# Designing a minibinder against a nuclear transport factor 2 family protein

The target is a nuclear transport factor 2 family protein from Pseudonocardiaceae.

Target sequence: MTATPREVAHRLVEGISEQRWAELPDLYAEDTVVEQPFNPRPAVLRGRGDLAAHFAAAADRPLRVKAKNVVVHETTDPEVVVMEYDYDVDAQGRTGTVGNVLVLRVRDGRIVSSRDYHDHGAIAAIVAG

Starting binder sequence: MKEEEKSFEELMEEAKKFGKEGIDKEKIDKVLKVIKRMYEKFKAKGYENVEQVFRDMAYEIFWIIKEAEEKKKKKS

Structure prediction before any mutation:
């Protein structure tokens, strides 16, 4: 019944890869806190509402991403996993592969906190083409 | 000295001291290997804040591991 941290991590990247943006906020707890430390626009996403807006904005970008080489590593805390994966990025024919790491805390099948280490600069370079 | 002032490398070395044998040590070693690999990738890309970001990541992981070890001691 309750999804494990490993299962939730996989659902997140699968949903992003399949562009199921409207479903993704449901993976997060109501009081979730999400940070993206390398994002040049500093922001902390607080609550499922902020995540819904975040994913809606992602749906409007002129690019697609697909996750590959996904590996979820358990920590000694059963709530926390570290997920590494690559994104294959396609921005209107300009392509590249960027690496990502997420540190996820999952409780009761929902993400209660996340620190998302994305290569925002590499993605921006592909988009700016 | 406090952990929040330690460098990325110092925090990684401190985190390696957790987990004595078996599955816990394997989990810790794998996580730290991932963090080190990602650090080298981002460092090579020239992000201005790479040292601070990875120090903060190492700090977070160190405390996650430390608290999990302390919970096990309380249960035993």
């Amino acid at each position: 019944m309750t999804a494990t941290p490993r299962e939730v991590a996989h659902r997140l990247v699968e949903g992003i890869s399949e562009q199921r943006w409207a479903e993704l906020p449901d993976l997060y707890a109501e009081d979730t806190v999400v940070e993206q430390p390398f994002n040049p626009r500093p922001a902390v996403l607080r609550g499922r509402g902020d995540l819904a807006a975040h994913f809606a904005a992602a749906a409007d970008r002129p690019l697609r991403v697909k996750a590959k080489n996904v590996v979820v590593h358990e920590t000694t805390d059963p709530e926390v996993v570290v997920m590494e994966y690559d994104y294959d990025v396609d921005a209107q024919g300009r392509t590249g592969t960027v690496g990502n790491v997420l540190v996820l805390r999952v409780r009761d099948g929902r993400i209660v906190s996340s620190r998302d280490y994305h290569d925002h600069g590499a993605i921006a370079a592909i988009v700016a083409g | 000295m406090k952990e929040e002032e330690k460098s990325f490398e110092e925090l990684m070395e401190e985190a390696k001291k957790f987990g004595k044998e078996g599955i816990d040590k394997e989990k810790i070693d794998k996580v730290l290997k991932v963090i080190k690999r990602m650090y080298e990738k981002f460092k090579a890309k020239g992000y201005e804040n790479v040292e601070q970001v990875f120090r903060d990541m190492a700090y977070e992981i160190f405390w996650i591991i430390k608290e999990a070890e302390e919970k096990k001691k309380k249960k035993s």

All the structures and binding effects that follow are predicted by computation, and none has been measured.

## 1. V34→A

V34, on the binder's second helix, rests against target H73 and E84. What happens when it shrinks to alanine?

Predicted affinity increases, so this candidate becomes the template, the best design so far and the basis for further substitutions. A34 still touches H73 but not E84. Binder V31 moves from target V82 to T75, binder K41 gains a salt bridge to target D86, and binder K45 loses its packing against target D119. The smaller side chain may let the helix settle more favorably.

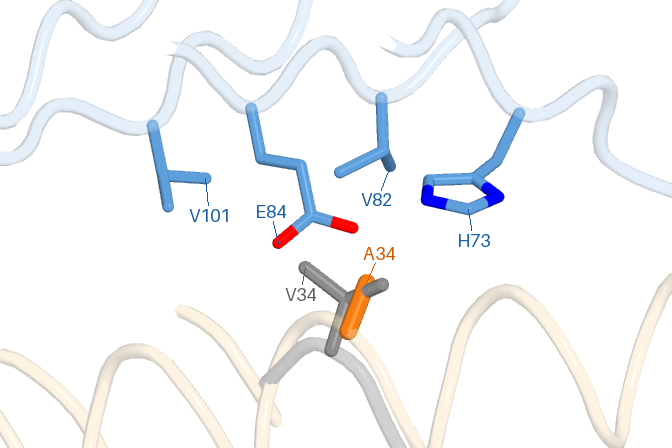
V34→A, with the old side chain in gray, the new one in orange, and target H73, V82, E84 and V101 in blue. Only one of the repeated predictions is pictured each time, with dashes for its possible hydrogen bonds; some don't hold up in repeat predictions, and the text doesn't count them.

## 2. D24→I + A34→G

On the same helix, binder D24 lies against target T76, and binder A34 against target H73. What if the first becomes isoleucine and the second glycine?

Predicted affinity is far lower, and the template stays. The binder can no longer be placed reliably on the target. Glycine may loosen the helix, or isoleucine may suit its polar surroundings poorly, but the two effects cannot be separated.

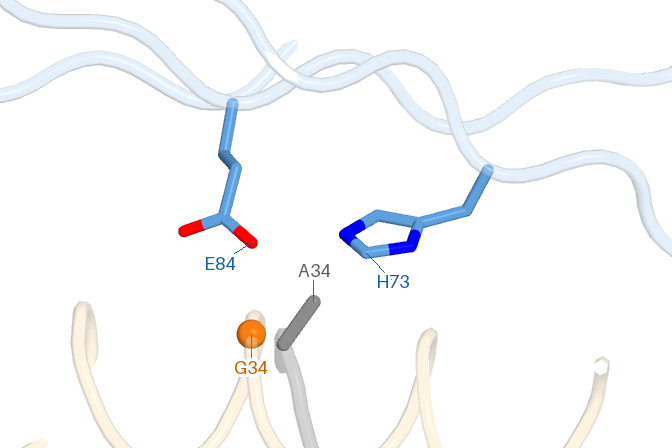
A34→G beside target H73 and E84.

## 3. I28→L + F42→H

Also on the second helix, binder I28 touches target T76, while binder F42 nestles among target F38, H118 and D119. Can leucine and histidine take their places?

The predicted effect is strongly negative, and neither is kept. No dependable bound arrangement emerges. Histidine is smaller and more polar than phenylalanine, and leucine branches differently from isoleucine, so either could disturb the fit.

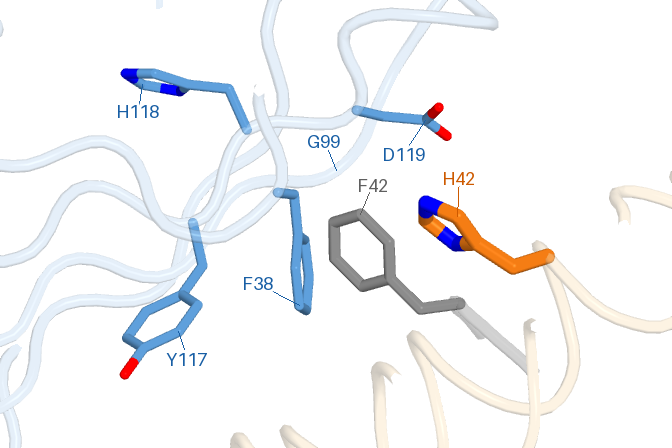
F42→H among target F38, G99, Y117, H118 and D119.

## 4. K74→E

K74, near the end of the binder's third helix, has no lasting contact with the target. Does reversing its charge matter?

Predicted affinity is essentially unchanged, so the template keeps lysine. E74 finds no partner either, which probably explains the indifference. Binder A68 loses touch with target D77 at no evident cost.

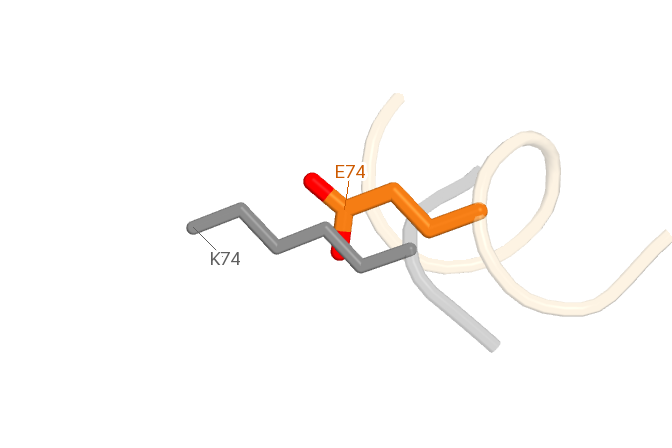
K74→E, with no target residue near enough to draw.

## 5. I28→L

Return to binder I28, which leans on T76 in a target loop. What does leucine do here by itself?

Predicted affinity decreases sharply, and isoleucine stays. The binder's placement is again uncertain, so no contacts explain the loss, though with two isomers the likely cause is shape. This substitution is enough to account for candidate 3, which leaves the effect of F42→H open.

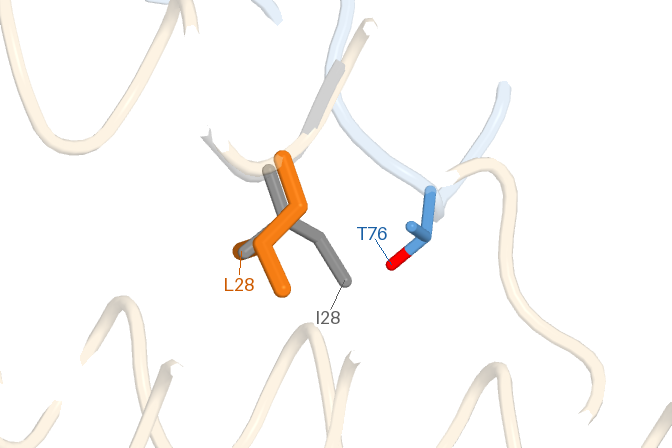
I28→L next to target T76.

## 6. D56→H

D56, on the binder's third helix, only grazes target R115. How does histidine compare?

It is expected to hurt and is not adopted. H56 does form a hydrogen bond to R115, and the backbone of binder I64 gains one to target T76, while binder A68 leaves target D77. Aspartate's negative charge may be worth more near an arginine than the new bonds are, since charges attract even without close contact.

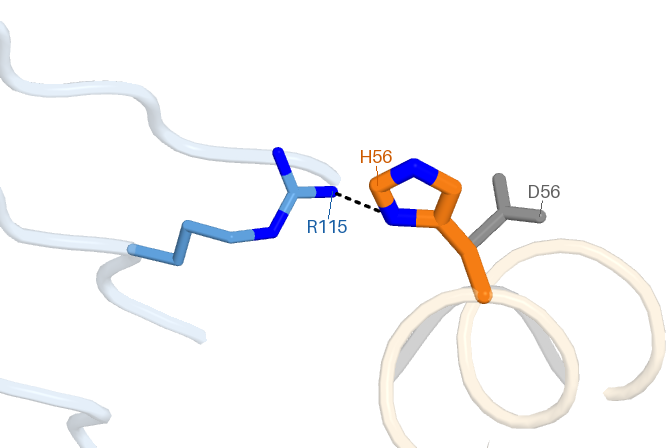
D56→H next to target R115.

## 7. D24→Q + K72→D

Target T76 is touched by binder D24 and lightly brushed by binder K72, on the third helix. What follows if D24 loses its charge and K72 reverses its own?

Predicted affinity is much lower, so the template stands. Q24 still meets T76, but D72 holds no steady contact. Binder I64 parts from target D77, and binder Y47 loses both its packing with target F38 and its hydrogen bond to the backbone of target H120. Repulsion between D72 and the acidic target loop is plausible, although Q24 could also be responsible.

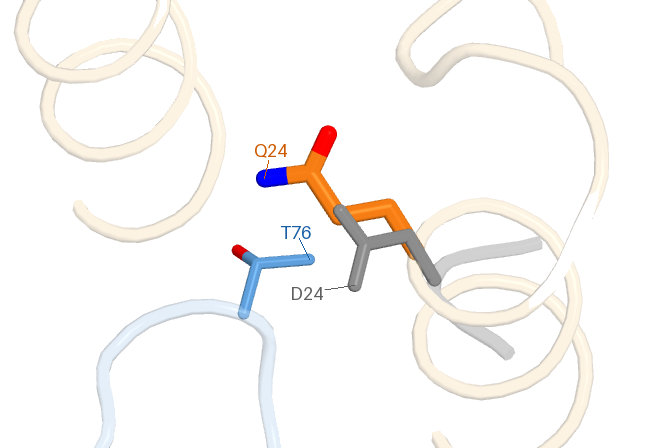
D24→Q beside target T76.

## 8. K41→R

K41, on the binder's second helix, forms a salt bridge with target D86. Does it matter if arginine supplies the charge?

The predicted effect is about neutral, and lysine remains. R41 makes the same bridge, suggesting that either positive side chain serves. As in candidate 4, binder A68 slips off target D77 without apparent penalty.

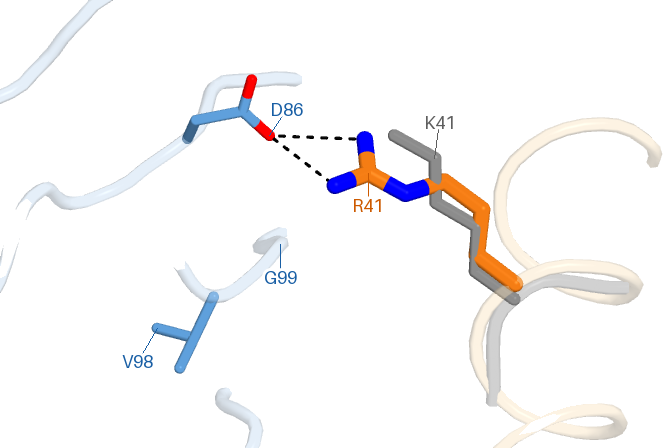
K41→R with target D86, V98 and G99.

## 9. F42→H + V53→I

Binder F42 contacts target F38, H118 and D119, and binder V53, on the third helix, contacts target P37, F38 and Y117. How does histidine at 42 fare alongside a larger isoleucine at 53?

The pair is expected to hurt badly and is discarded. There is no trustworthy model of the complex to inspect. Both substitutions alter the cluster around target F38, which may be sensitive to polarity and bulk, but neither is tested alone.

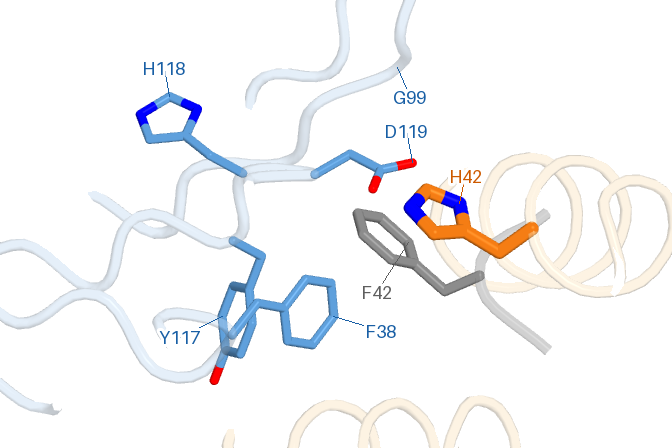
F42→H with target F38, G99, Y117, H118 and D119.

## 10. E60→G + I64→N

On the third helix, binder E60 forms a salt bridge with target R115, and binder I64 sits against target D77 and V80. What do glycine and asparagine do here?

Predicted affinity decreases greatly, and neither goes forward. The binder shifts: G60 makes a hydrogen bond with target T76, backbone to backbone, and N64 meets target T75 and T76. Binder D24, N49 and V53 lose contact with target T76, F38 and P37, respectively. Removing a charge pair and a hydrophobic contact together probably frees the helix to slide.

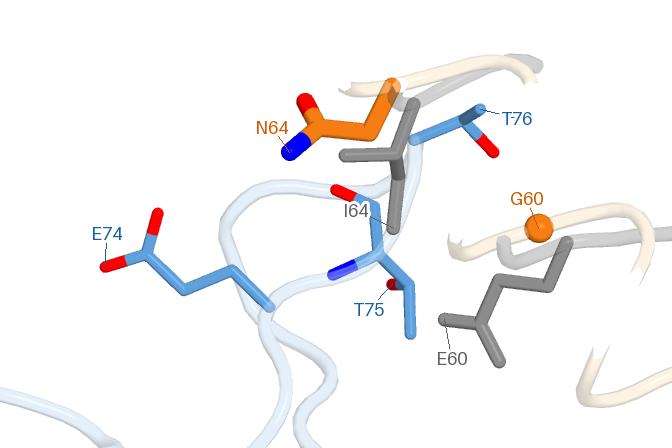
E60→G + I64→N near target E74, T75 and T76, with the old binder overlaid on the new pose.

## 11. K41→H + I61→V

Binder K41 pairs with target D86, while binder I61, on the third helix, touches V103 on a target strand. What if both side chains get shorter?

The result is a far lower predicted affinity, leaving the template as it is. H41 trades the salt bridge for a hydrogen bond to target D119, V61 has no steady partner, and binder N49 leaves target F38. Lost charge pairing, lost hydrophobic reach, or both could be the cause.

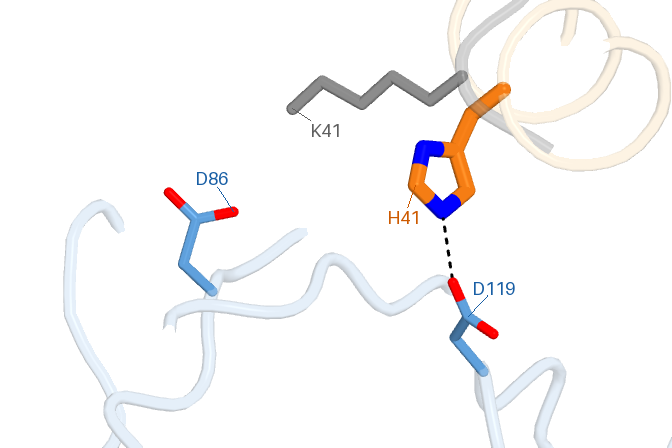
K41→H with target D86 and D119.

## 12. R37→P + F42→L

Binder R37 makes a salt bridge to target E84, and binder F42 lies against target F38, H118 and D119. How does the second helix respond to proline and leucine?

The predicted effect is large and negative, and the candidate is set aside. Its position on the target cannot be resolved. Proline is a natural suspect because it interrupts a helix's backbone hydrogen bonds, but losing the aromatic ring at 42 may contribute.

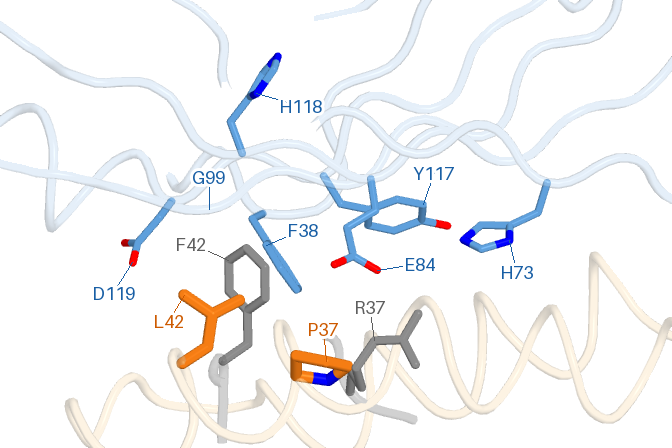
R37→P + F42→L with target residues including F38, E84, H118 and D119.

## 13. M57→E

M57, on the binder's third helix, rests on target Y117. What happens when a charged glutamate replaces this hydrophobic residue?

Predicted affinity is higher, and E57 joins A34 in the template. E57 lies against target V103 and Y117, forms a hydrogen bond to Y117, and makes a salt bridge with target R115. Glutamate seems to suit this mixed surface, its carbon stem preserving packing while its carboxylate finds polar partners.

Elsewhere, binder M38 and F42 reach target Y117, and binder A34 reaches target E84. M38 gives up target G99 and N100, and binder K27 loses its packing with target E74.

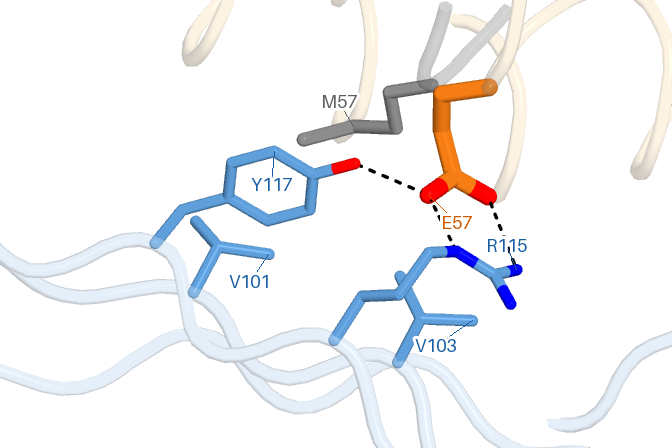
M57→E among target V101, V103, R115 and Y117.

## 14. R37→L

Binder R37 still forms its salt bridge with target E84. How does leucine, which sits comfortably in helices, do in its place?

Predicted affinity decreases, so the template retains arginine. L37 makes no stable target contact, although binder K27 regains its packing with target E74. The likely cost is the lost charge pair, since leucine has little to offer a carboxylate.

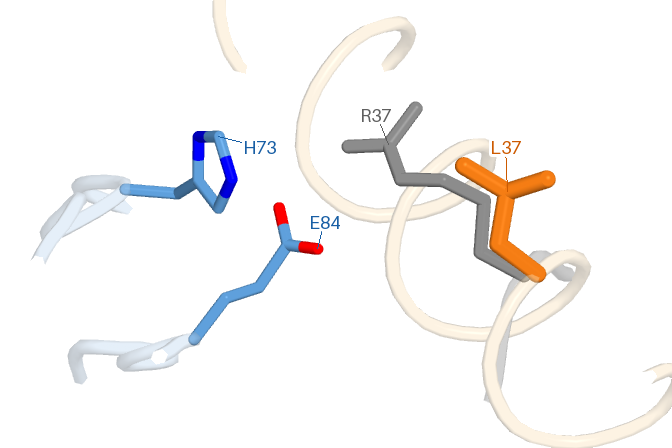
R37→L beside target H73 and E84.

## 15. V31→A

Binder V31, one helical turn from position 34, touches target T75. What does trimming this valine do?

The predicted effect is negative, and valine stays. A31 and binder I35 now meet target V82, while binder K30 and M38 reach target H73 and G99, respectively. However, binder F42 loses target Y117 and H118, and binder K45 loses packing with target D119. The helix may be tilting closer in one place at the expense of another.

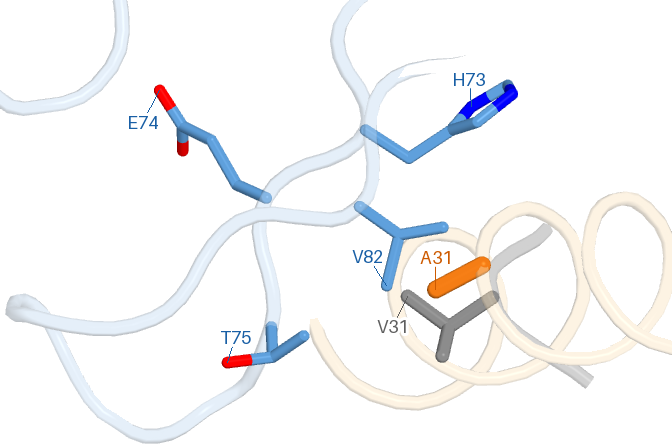
V31→A among target H73, E74, T75 and V82.

## 16. K30→W

K30, on the binder's second helix, only skims target H73. What does a tryptophan bring to this spot?

Predicted affinity is far lower, and the substitution is dropped. With no reliable bound structure, contacts cannot explain why. One possibility is that the rigid ring lacks room where a flexible lysine can bend away.

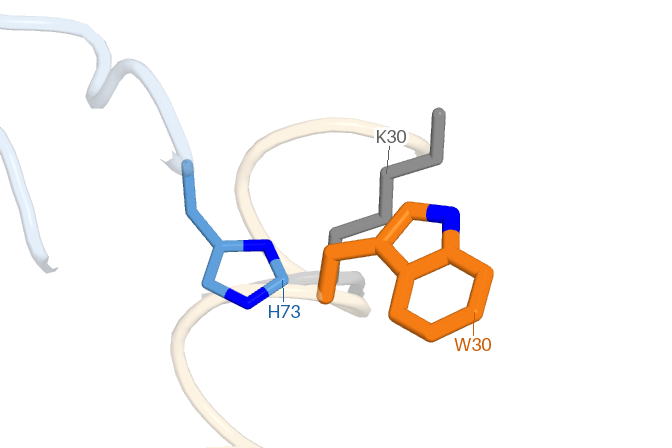
K30→W next to target H73.

## 17. I35→V + E57→F

Binder I35, on the second helix, has marginal contact with target V82, and binder E57 engages target V103, R115 and Y117. What about valine at 35 and phenylalanine at 57?

Together they are expected to hurt considerably, and the template holds. V35 has no steady contact. F57 covers target V101, V103 and Y117 but cannot make glutamate's salt bridge or hydrogen bond. Binder M38 moves from target Y117 back to G99 and N100, and binder N49 replaces binder V50 against target F38. Losing the polar bonds would fit candidate 13, though I35→V may share the blame.

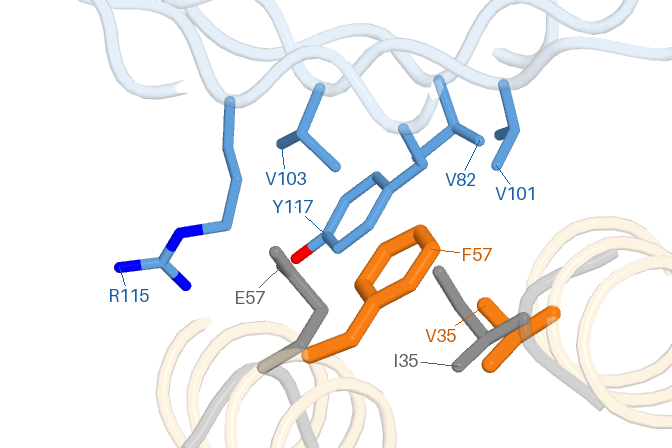
I35→V + E57→F with target V82, V101, V103, R115 and Y117.

## 18. R37→K + F54→M

Binder R37 pairs with target E84, and binder F54, on the third helix, touches target F38 and Y117. What do lysine and methionine make of these roles?

Predicted affinity increases, and both enter the template. K37 preserves the salt bridge, while M54 keeps F38 but not Y117. Binder K27 regains packing with target E74, and binder F42 loses target D119. These contacts do not clearly explain the gain. Flexible methionine may ease the fit around F38, but neither substitution can be credited alone.

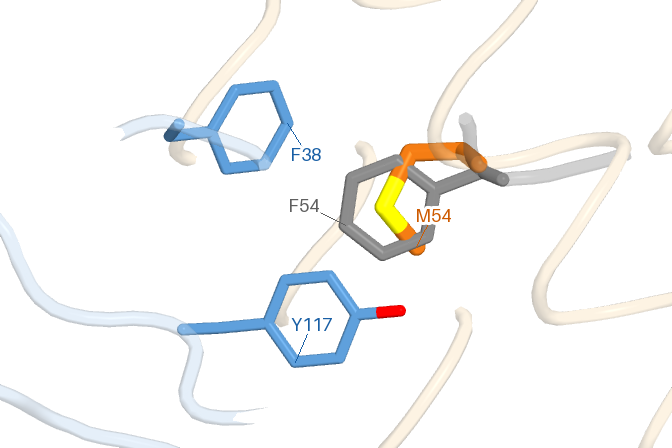
F54→M beside target F38 and Y117.

## What does this target want from a binder?

Candidate 18 is the best design overall. It carries V34→A + R37→K + F54→M + M57→E, has a confidently modelled interface, and has far higher predicted affinity than the starting binder.

Final binder sequence: MKEEEKSFEELMEEAKKFGKEGIDKEKIDKVLKAIKKMYEKFKAKGYENVEQVMRDEAYEIFWIIKEAEEKKKKKS

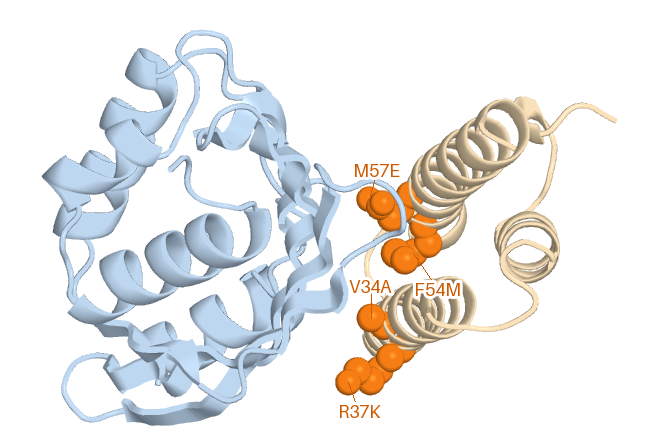
The whole final complex, with the target in pale blue, the binder in pale orange, and the side chains that differ from the start as orange spheres.

The predictions favor a hydrophobic center. Binder F42, Y47, V50, V53 and M54 gather around target F38, and binder M38 covers target V101 and Y117. From the binder's loop, Y47 also makes hydrogen bonds to target D119 and the backbone of H120 and G121. At the other end, binder D24, I28, V31, I64 and A68 hold the target loop from T75 to D77.

Around that center, they favor complementary charges. Binder positions 56, 57 and 60 suit acidic side chains near target R115, with the clearest gain from glutamate at 57. Position 37 suits a positive side chain facing target E84, and binder K27 and K45 pair with target E74 and D119. Lysine and arginine do about equally well at 41, where the final lysine makes a hydrogen bond to the backbone of target G99.

Preferred size and shape vary along the binder's second helix: alanine over valine at 34, valine over alanine at 31, and isoleucine over leucine at 28. The predictions argue against tryptophan at 30, leucine at 37 and histidine at 56. More tentatively, because the evidence comes from paired substitutions, they discourage replacing binder D24, F42, E60, I61 or I64, or putting glycine or proline into the contacting helices.